A tyrosine in a glycine-rich loop marks one edge of this site on the peptidase C51 domain of staphylococcal secretory antigen ssaA2, from Staphylococcus aureus. The rest of the site spans several strands and a helix, and the binder is a nanobody.

Target: MAPSSNGRSISSGYTSGRNLYTSGQCTYYVFDRVGGKIGSTWGNASNWANAAARAGYTVNNTPKAGAIMQTTQGAYGHVAYVESVNSNGSVRVSEMNYGYGPGVVTSRTISASQAAGYNFIH

Starting nanobody: QLQLVESGGGLVQAGGSLRLSCTASGSLADAGWFRQGPGKEREFVAYISFNTGYTYYADSVKGRFTISRDNAKNTLYLQMNSLKSEDTAVYYCAAQPADENTPRVWGKGTRVTVSS

In silico complex, binder last:
């Protein structure tokens, strides 16, 4: 059996059930935003790129609408949902607990140069 | 610069309804509503993606408030039903423009007062 036949993607419709992430945190929001089509036990956001890769998801530096943006910066890392990618390569994301406190959903635009430094889970 | 103007606030009895509008001077990618009650910190109410229509609500308003959009009119709405006295606040719309260096844009706010 080839490992690629067990590959996963956010778009594949495979759900892991109940949201086990801590309410109010970025991981909770992103799990909900992707319809639960990722692992529910991937730990802190800083671990998500590694956990996703081990689970068979594609992890790279290329943004795409519907992907998860992930960074290990900060105490626990951060994750956001990619809402769109503009023609100039800038990336608009939505996220929870980014500078406005737990449970607060906001959006921002990330330059193409900044986006190149982040992981994207597909 | 993107400008946001709220309207629709007013005085309403508990259990009543109000519909807030937020009209933008240009196209929106996504936006949300926030509110600030007397003596309280500003809090998140609702979010909508204009691209997909995805919505997300604060627990305190789920089932009572509905955020929606009209892309042709660059307008964001908040339908508030079953209003409670704790919903009394100045309501703000906010959006992050697509330009990477433009800060979040806020409207001036519209006051909602829910009397018992």

Every structure and outcome here is a model's plausible guess, and none has been measured. Residues are numbered sequentially along each chain, not by an antibody scheme. All swaps are in the binder, each made on the running best.

## Variant 1: Y56W

What does tryptophan do in place of tyrosine 56?

Result: Y56W is computed to be neutral, so the starting design stays. Neither version docks convincingly, leaving no contacts to compare.

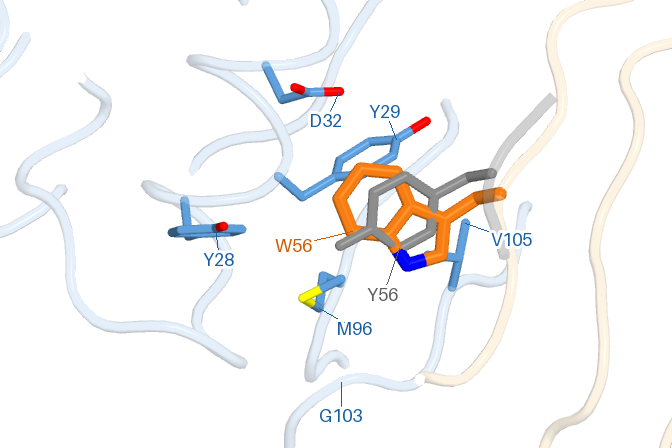
Y56W with target Y28, Y29, D32 and M96, showing the old side chain in gray, the new in orange and target residues in blue. Dashes in these pictures mark polar contacts in a single prediction; the discussion ignores those that don't recur across predictions.

## Variant 2: A29G and Y54F

What if position 29 loses a methyl and position 54 a hydroxyl?

Result: With A29G and Y54F, the nanobody is expected to be a stronger binder and becomes the running best. A credible pose appears, with F54 against target R33 and G29 making no consistent contact. The swaps come together, so neither can claim the credit.

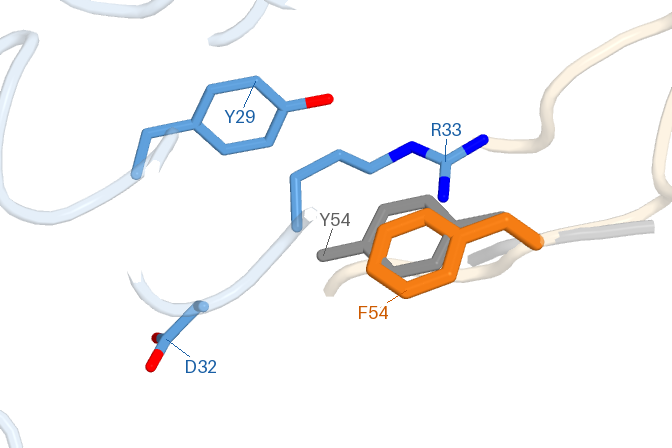
Y54F with target Y29, D32 and R33.

## Variant 3: F54Y

Does restoring that hydroxyl matter?

Result: F54Y leaves predicted binding about the same, and F54 stays. Either ring rests on target R33, while hydrogen bonds rearrange elsewhere. This points to A29G as the likelier source of the earlier gain, perhaps through backbone flexibility.

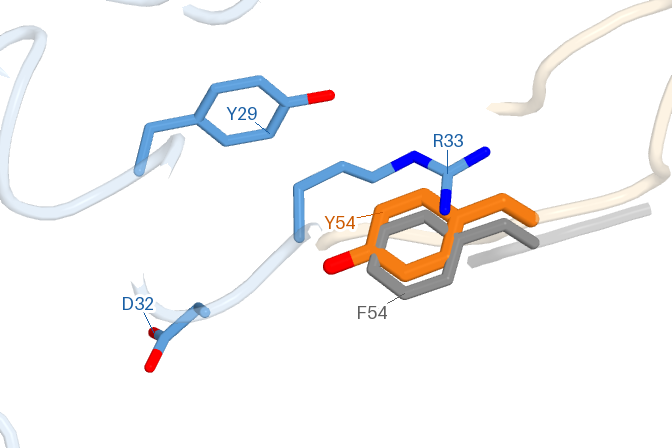
F54Y with target Y29, D32 and R33.

## Variant 4: N51S

How does a shorter polar side chain fare at 51?

Result: N51S is computed to be neutral and is not kept. Asparagine hydrogen-bonds to target S84 and the E83 backbone, whereas serine only grazes them. New bonds, including one from binder T52 to target E83, may compensate.

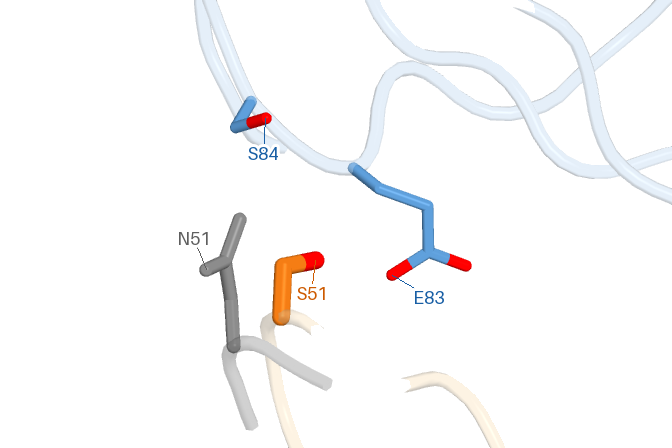
N51S with target E83 and S84.

## Variant 5: N101T

What about threonine at 101?

Result: N101T is expected to bind about equally well, so N101 stays. Packing against target T109 disappears, suggesting that it contributes little in this pose, though other contacts change too.

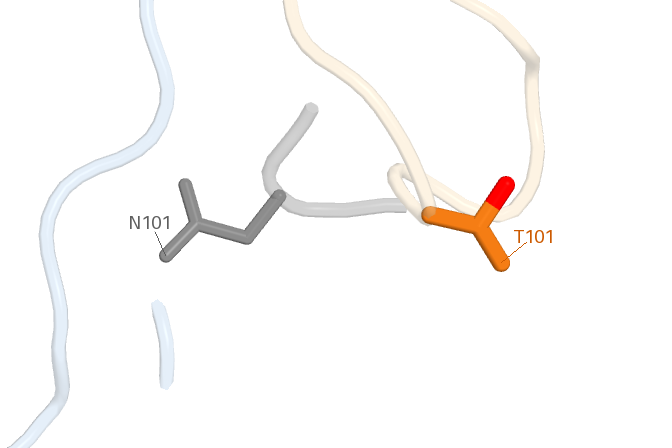
N101T, with the old binder overlaid on the new pose and no target residue near enough to draw.

## Variant 6: D30F and R104L

What happens when two charged residues turn hydrophobic?

Result: The pair D30F and R104L is computed to be strongly unfavorable and is dropped. In the running best, D30 forms a salt bridge with target R92 and a hydrogen bond with target S107, while R104 lies against target Y100. The variant has no reliable pose. Phenylalanine cannot replace those polar bonds, but either swap could be responsible.

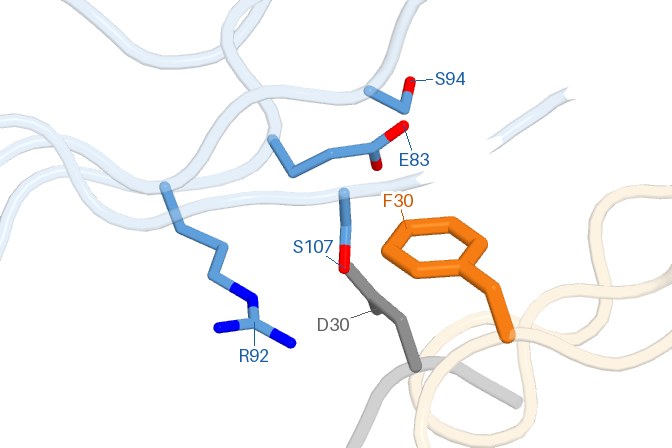
D30F with target E83, R92, S94 and S107.

## Variant 7: Y56L

How does leucine compare with tyrosine at 56?

Result: Y56L is computed to be favorable and joins the running best. Tyrosine touches target Y29, D32, M96 and V105, and hydrogen-bonds to D32. Leucine sits against the target helix alone, at Y28, Y29 and D32. The pose shifts, bringing binder F34 onto target G103 and binder F44 onto target M96. A compact hydrophobic residue may let the surfaces settle together better than tyrosine or tryptophan does.

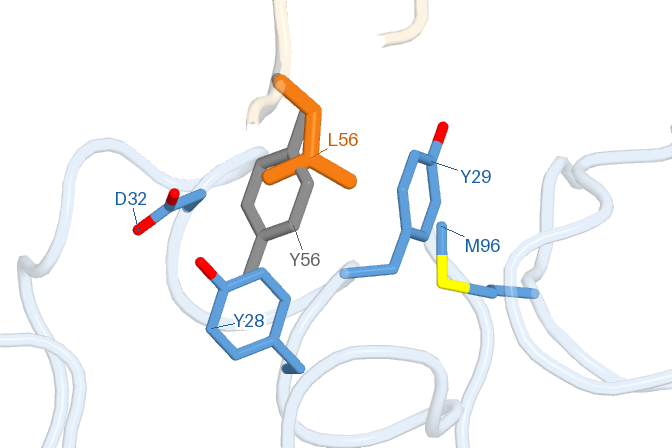
Y56L with target Y28, Y29, D32 and M96, the old binder overlaid on the new pose.

## Variant 8: T52D

What does a negative charge do at 52?

Result: T52D is expected to make a much weaker binder and is rejected. Threonine only brushes target R33, yet with aspartate the model finds no dependable pose. That faint contact does not explain the loss.

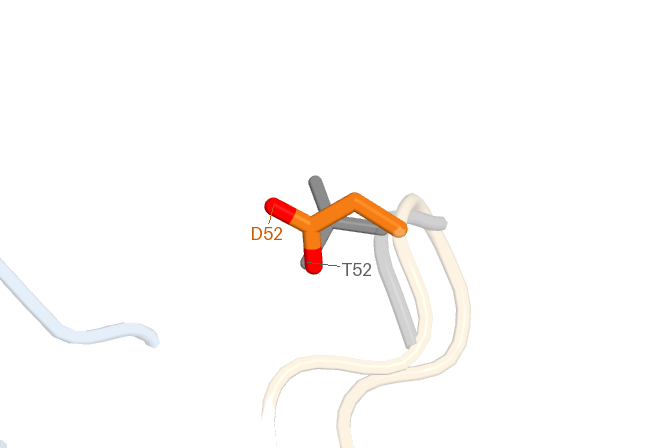
T52D, with the old binder overlaid on the new pose and no target residue within drawing range.

## Variant 9: R104P

What if proline replaces arginine at 104?

Result: R104P is computed to be strongly favorable and is carried forward. In the current pose, arginine packs against only target V104, while proline meets target Y100, V104 and T106. Its small, rigid ring probably suits this largely nonpolar patch and may steady the binder's loop. Binder D30 also gains hydrogen bonds to target S107, although binder K62 loses its salt bridge to target D32.

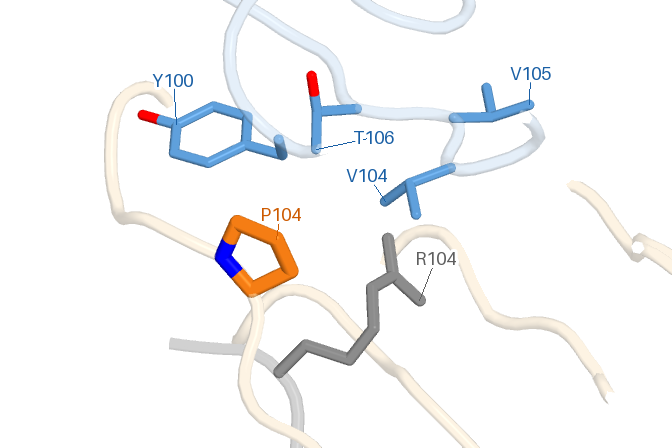
R104P with target Y100, V104, V105 and T106.

## Variant 10: P104L

How does leucine, also nonpolar, do here?

Result: A much weaker binder is expected from P104L, so proline stays. Leucine keeps target V104 but loses Y100 and T106, and binder D30 gives up its bond to the backbone of target S107. Shape seems to matter more than hydrophobicity alone.

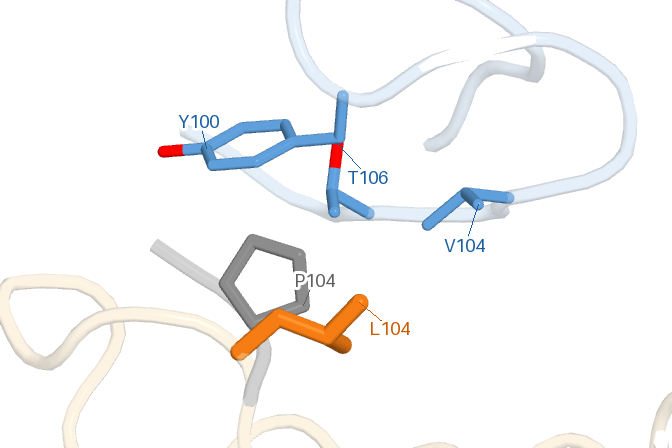
P104L with target Y100, V104 and T106.

## Variant 11: Y47D

What follows from trading tyrosine 47 for aspartate?

Result: Y47D is computed to be highly unfavorable and is discarded. Tyrosine nestles against target Y29 and V105, and with aspartate the docking becomes uncertain. A short, charged side chain is probably a poor match for those hydrophobic neighbors.

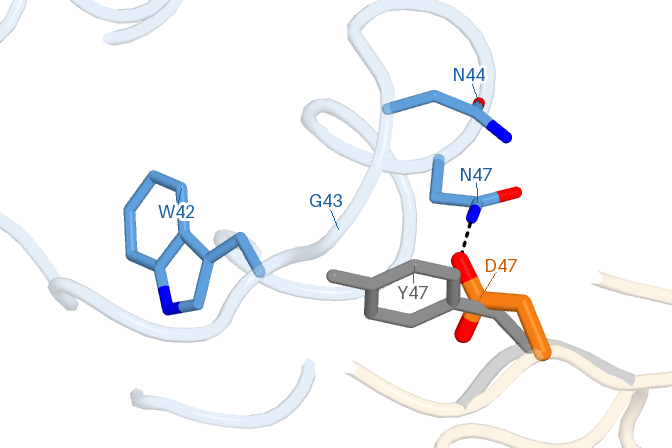
Y47D with target W42, G43, N44 and N47, the old binder overlaid on the new pose.

## Variant 12: P104W

What does a large aromatic ring do at 104?

Result: The P104W variant is expected to be a far weaker binder, and proline remains. Its packing on target Y100, V104 and T106 gives way to an uncertain pose. Tryptophan may be too bulky, and it lacks proline's backbone constraint.

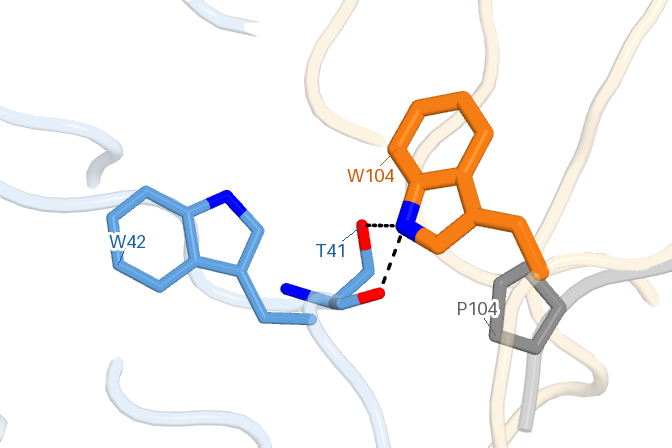
P104W with target T41 and W42, the old binder overlaid on the new pose.

## Variant 13: F50W and E100N

What about a larger ring at 50 and an uncharged residue at 100?

Result: Together, F50W and E100N are computed to be neutral, and neither is kept. Both rings at 50 merely skim target R92, as does binder E100. N100 hydrogen-bonds to target R92 and T109, but those bonds may simply replace ones made with water.

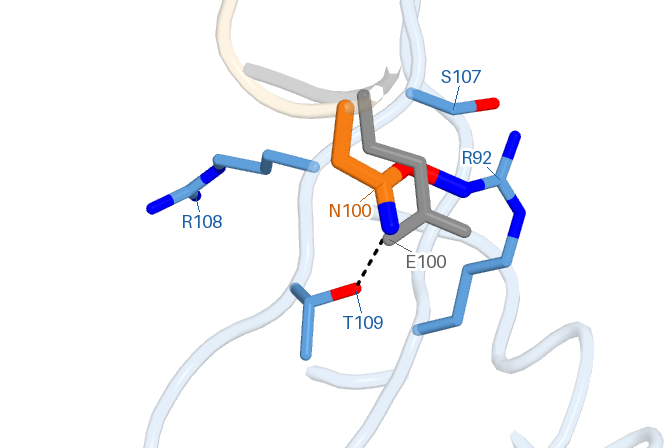
E100N with target R92, S107, R108 and T109.

## Variant 14: Q96R and P104L

How does arginine at 96 combine with leucine at 104?

Result: Q96R with P104L is computed to be strongly unfavorable, and both are dropped. Arginine keeps glutamine's bond to the backbone of target S107 but loses its packing on T106. Leucine misses target Y100, as does binder P103. P104L alone carries a large predicted penalty, so the effect of Q96R is unclear.

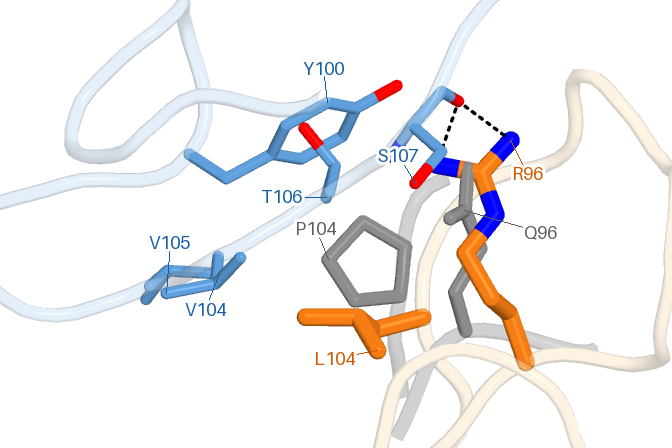
P104L and Q96R with target Y100, V104, T106 and S107.

## Variant 15: N101V and P104R

What if 101 becomes valine and 104 returns to arginine?

Result: With N101V and P104R, the design is expected to be a much weaker binder, and the running best stands. There, N101 leans on target R108 and bonds to the T109 backbone, while P104 covers target Y100, V104 and T106. The variant has no trustworthy pose. Undoing R104P could explain this, leaving valine's role unresolved.

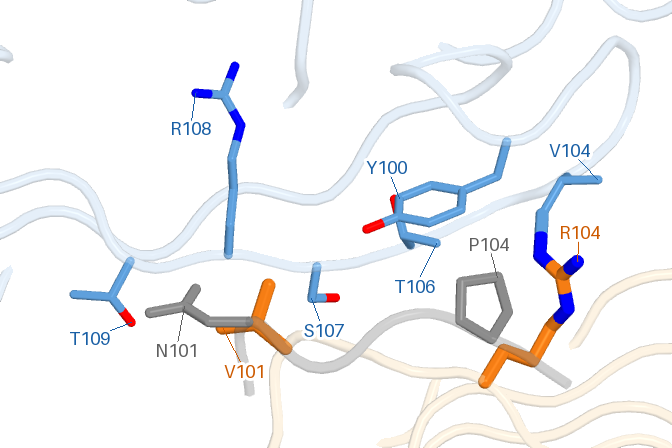
N101V and P104R with target Y100, V104, T106, R108 and T109.

## The overall best

The best design is variant 9, carrying A29G, Y54F, Y56L and R104P. It has a confidently modelled interface and is expected to be a far stronger binder than the start.

Final sequence: QLQLVESGGGLVQAGGSLRLSCTASGSLGDAGWFRQGPGKEREFVAYISFNTGFTLYADSVKGRFTISRDNAKNTLYLQMNSLKSEDTAVYYCAAQPADENTPPVWGKGTRVTVSS

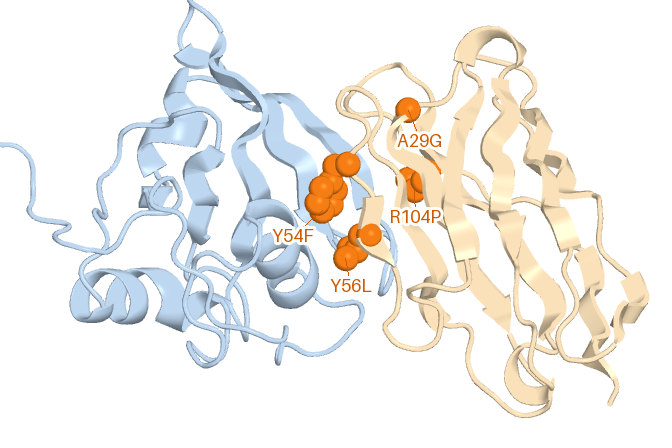
The final complex, with the target pale blue, the binder pale orange and side chains that differ from the start as orange spheres.

## What this target wants

The predictions favor compact nonpolar residues at two binder positions: proline at 104, against target Y100, V104 and T106, and leucine at 56, against the target helix. Phenylalanine or tyrosine at 54 can cover target R33. Binder aromatics F34, F44, Y47 and W106 pack across target Y29, M96 and G103 to V105, though only Y47 is tested.

Polar binder residues line the target strand, with D30 and Q96 bonding to the backbone of target S107, and N101 to that of target T109. Glycine at binder position 29 appears to help indirectly.

The predictions argue against aspartate at 47 or 52, against leucine, tryptophan or arginine in place of P104, and against pairing D30F with R104L. Extra hydrogen bonds, like those from binder N100, need not improve predicted binding.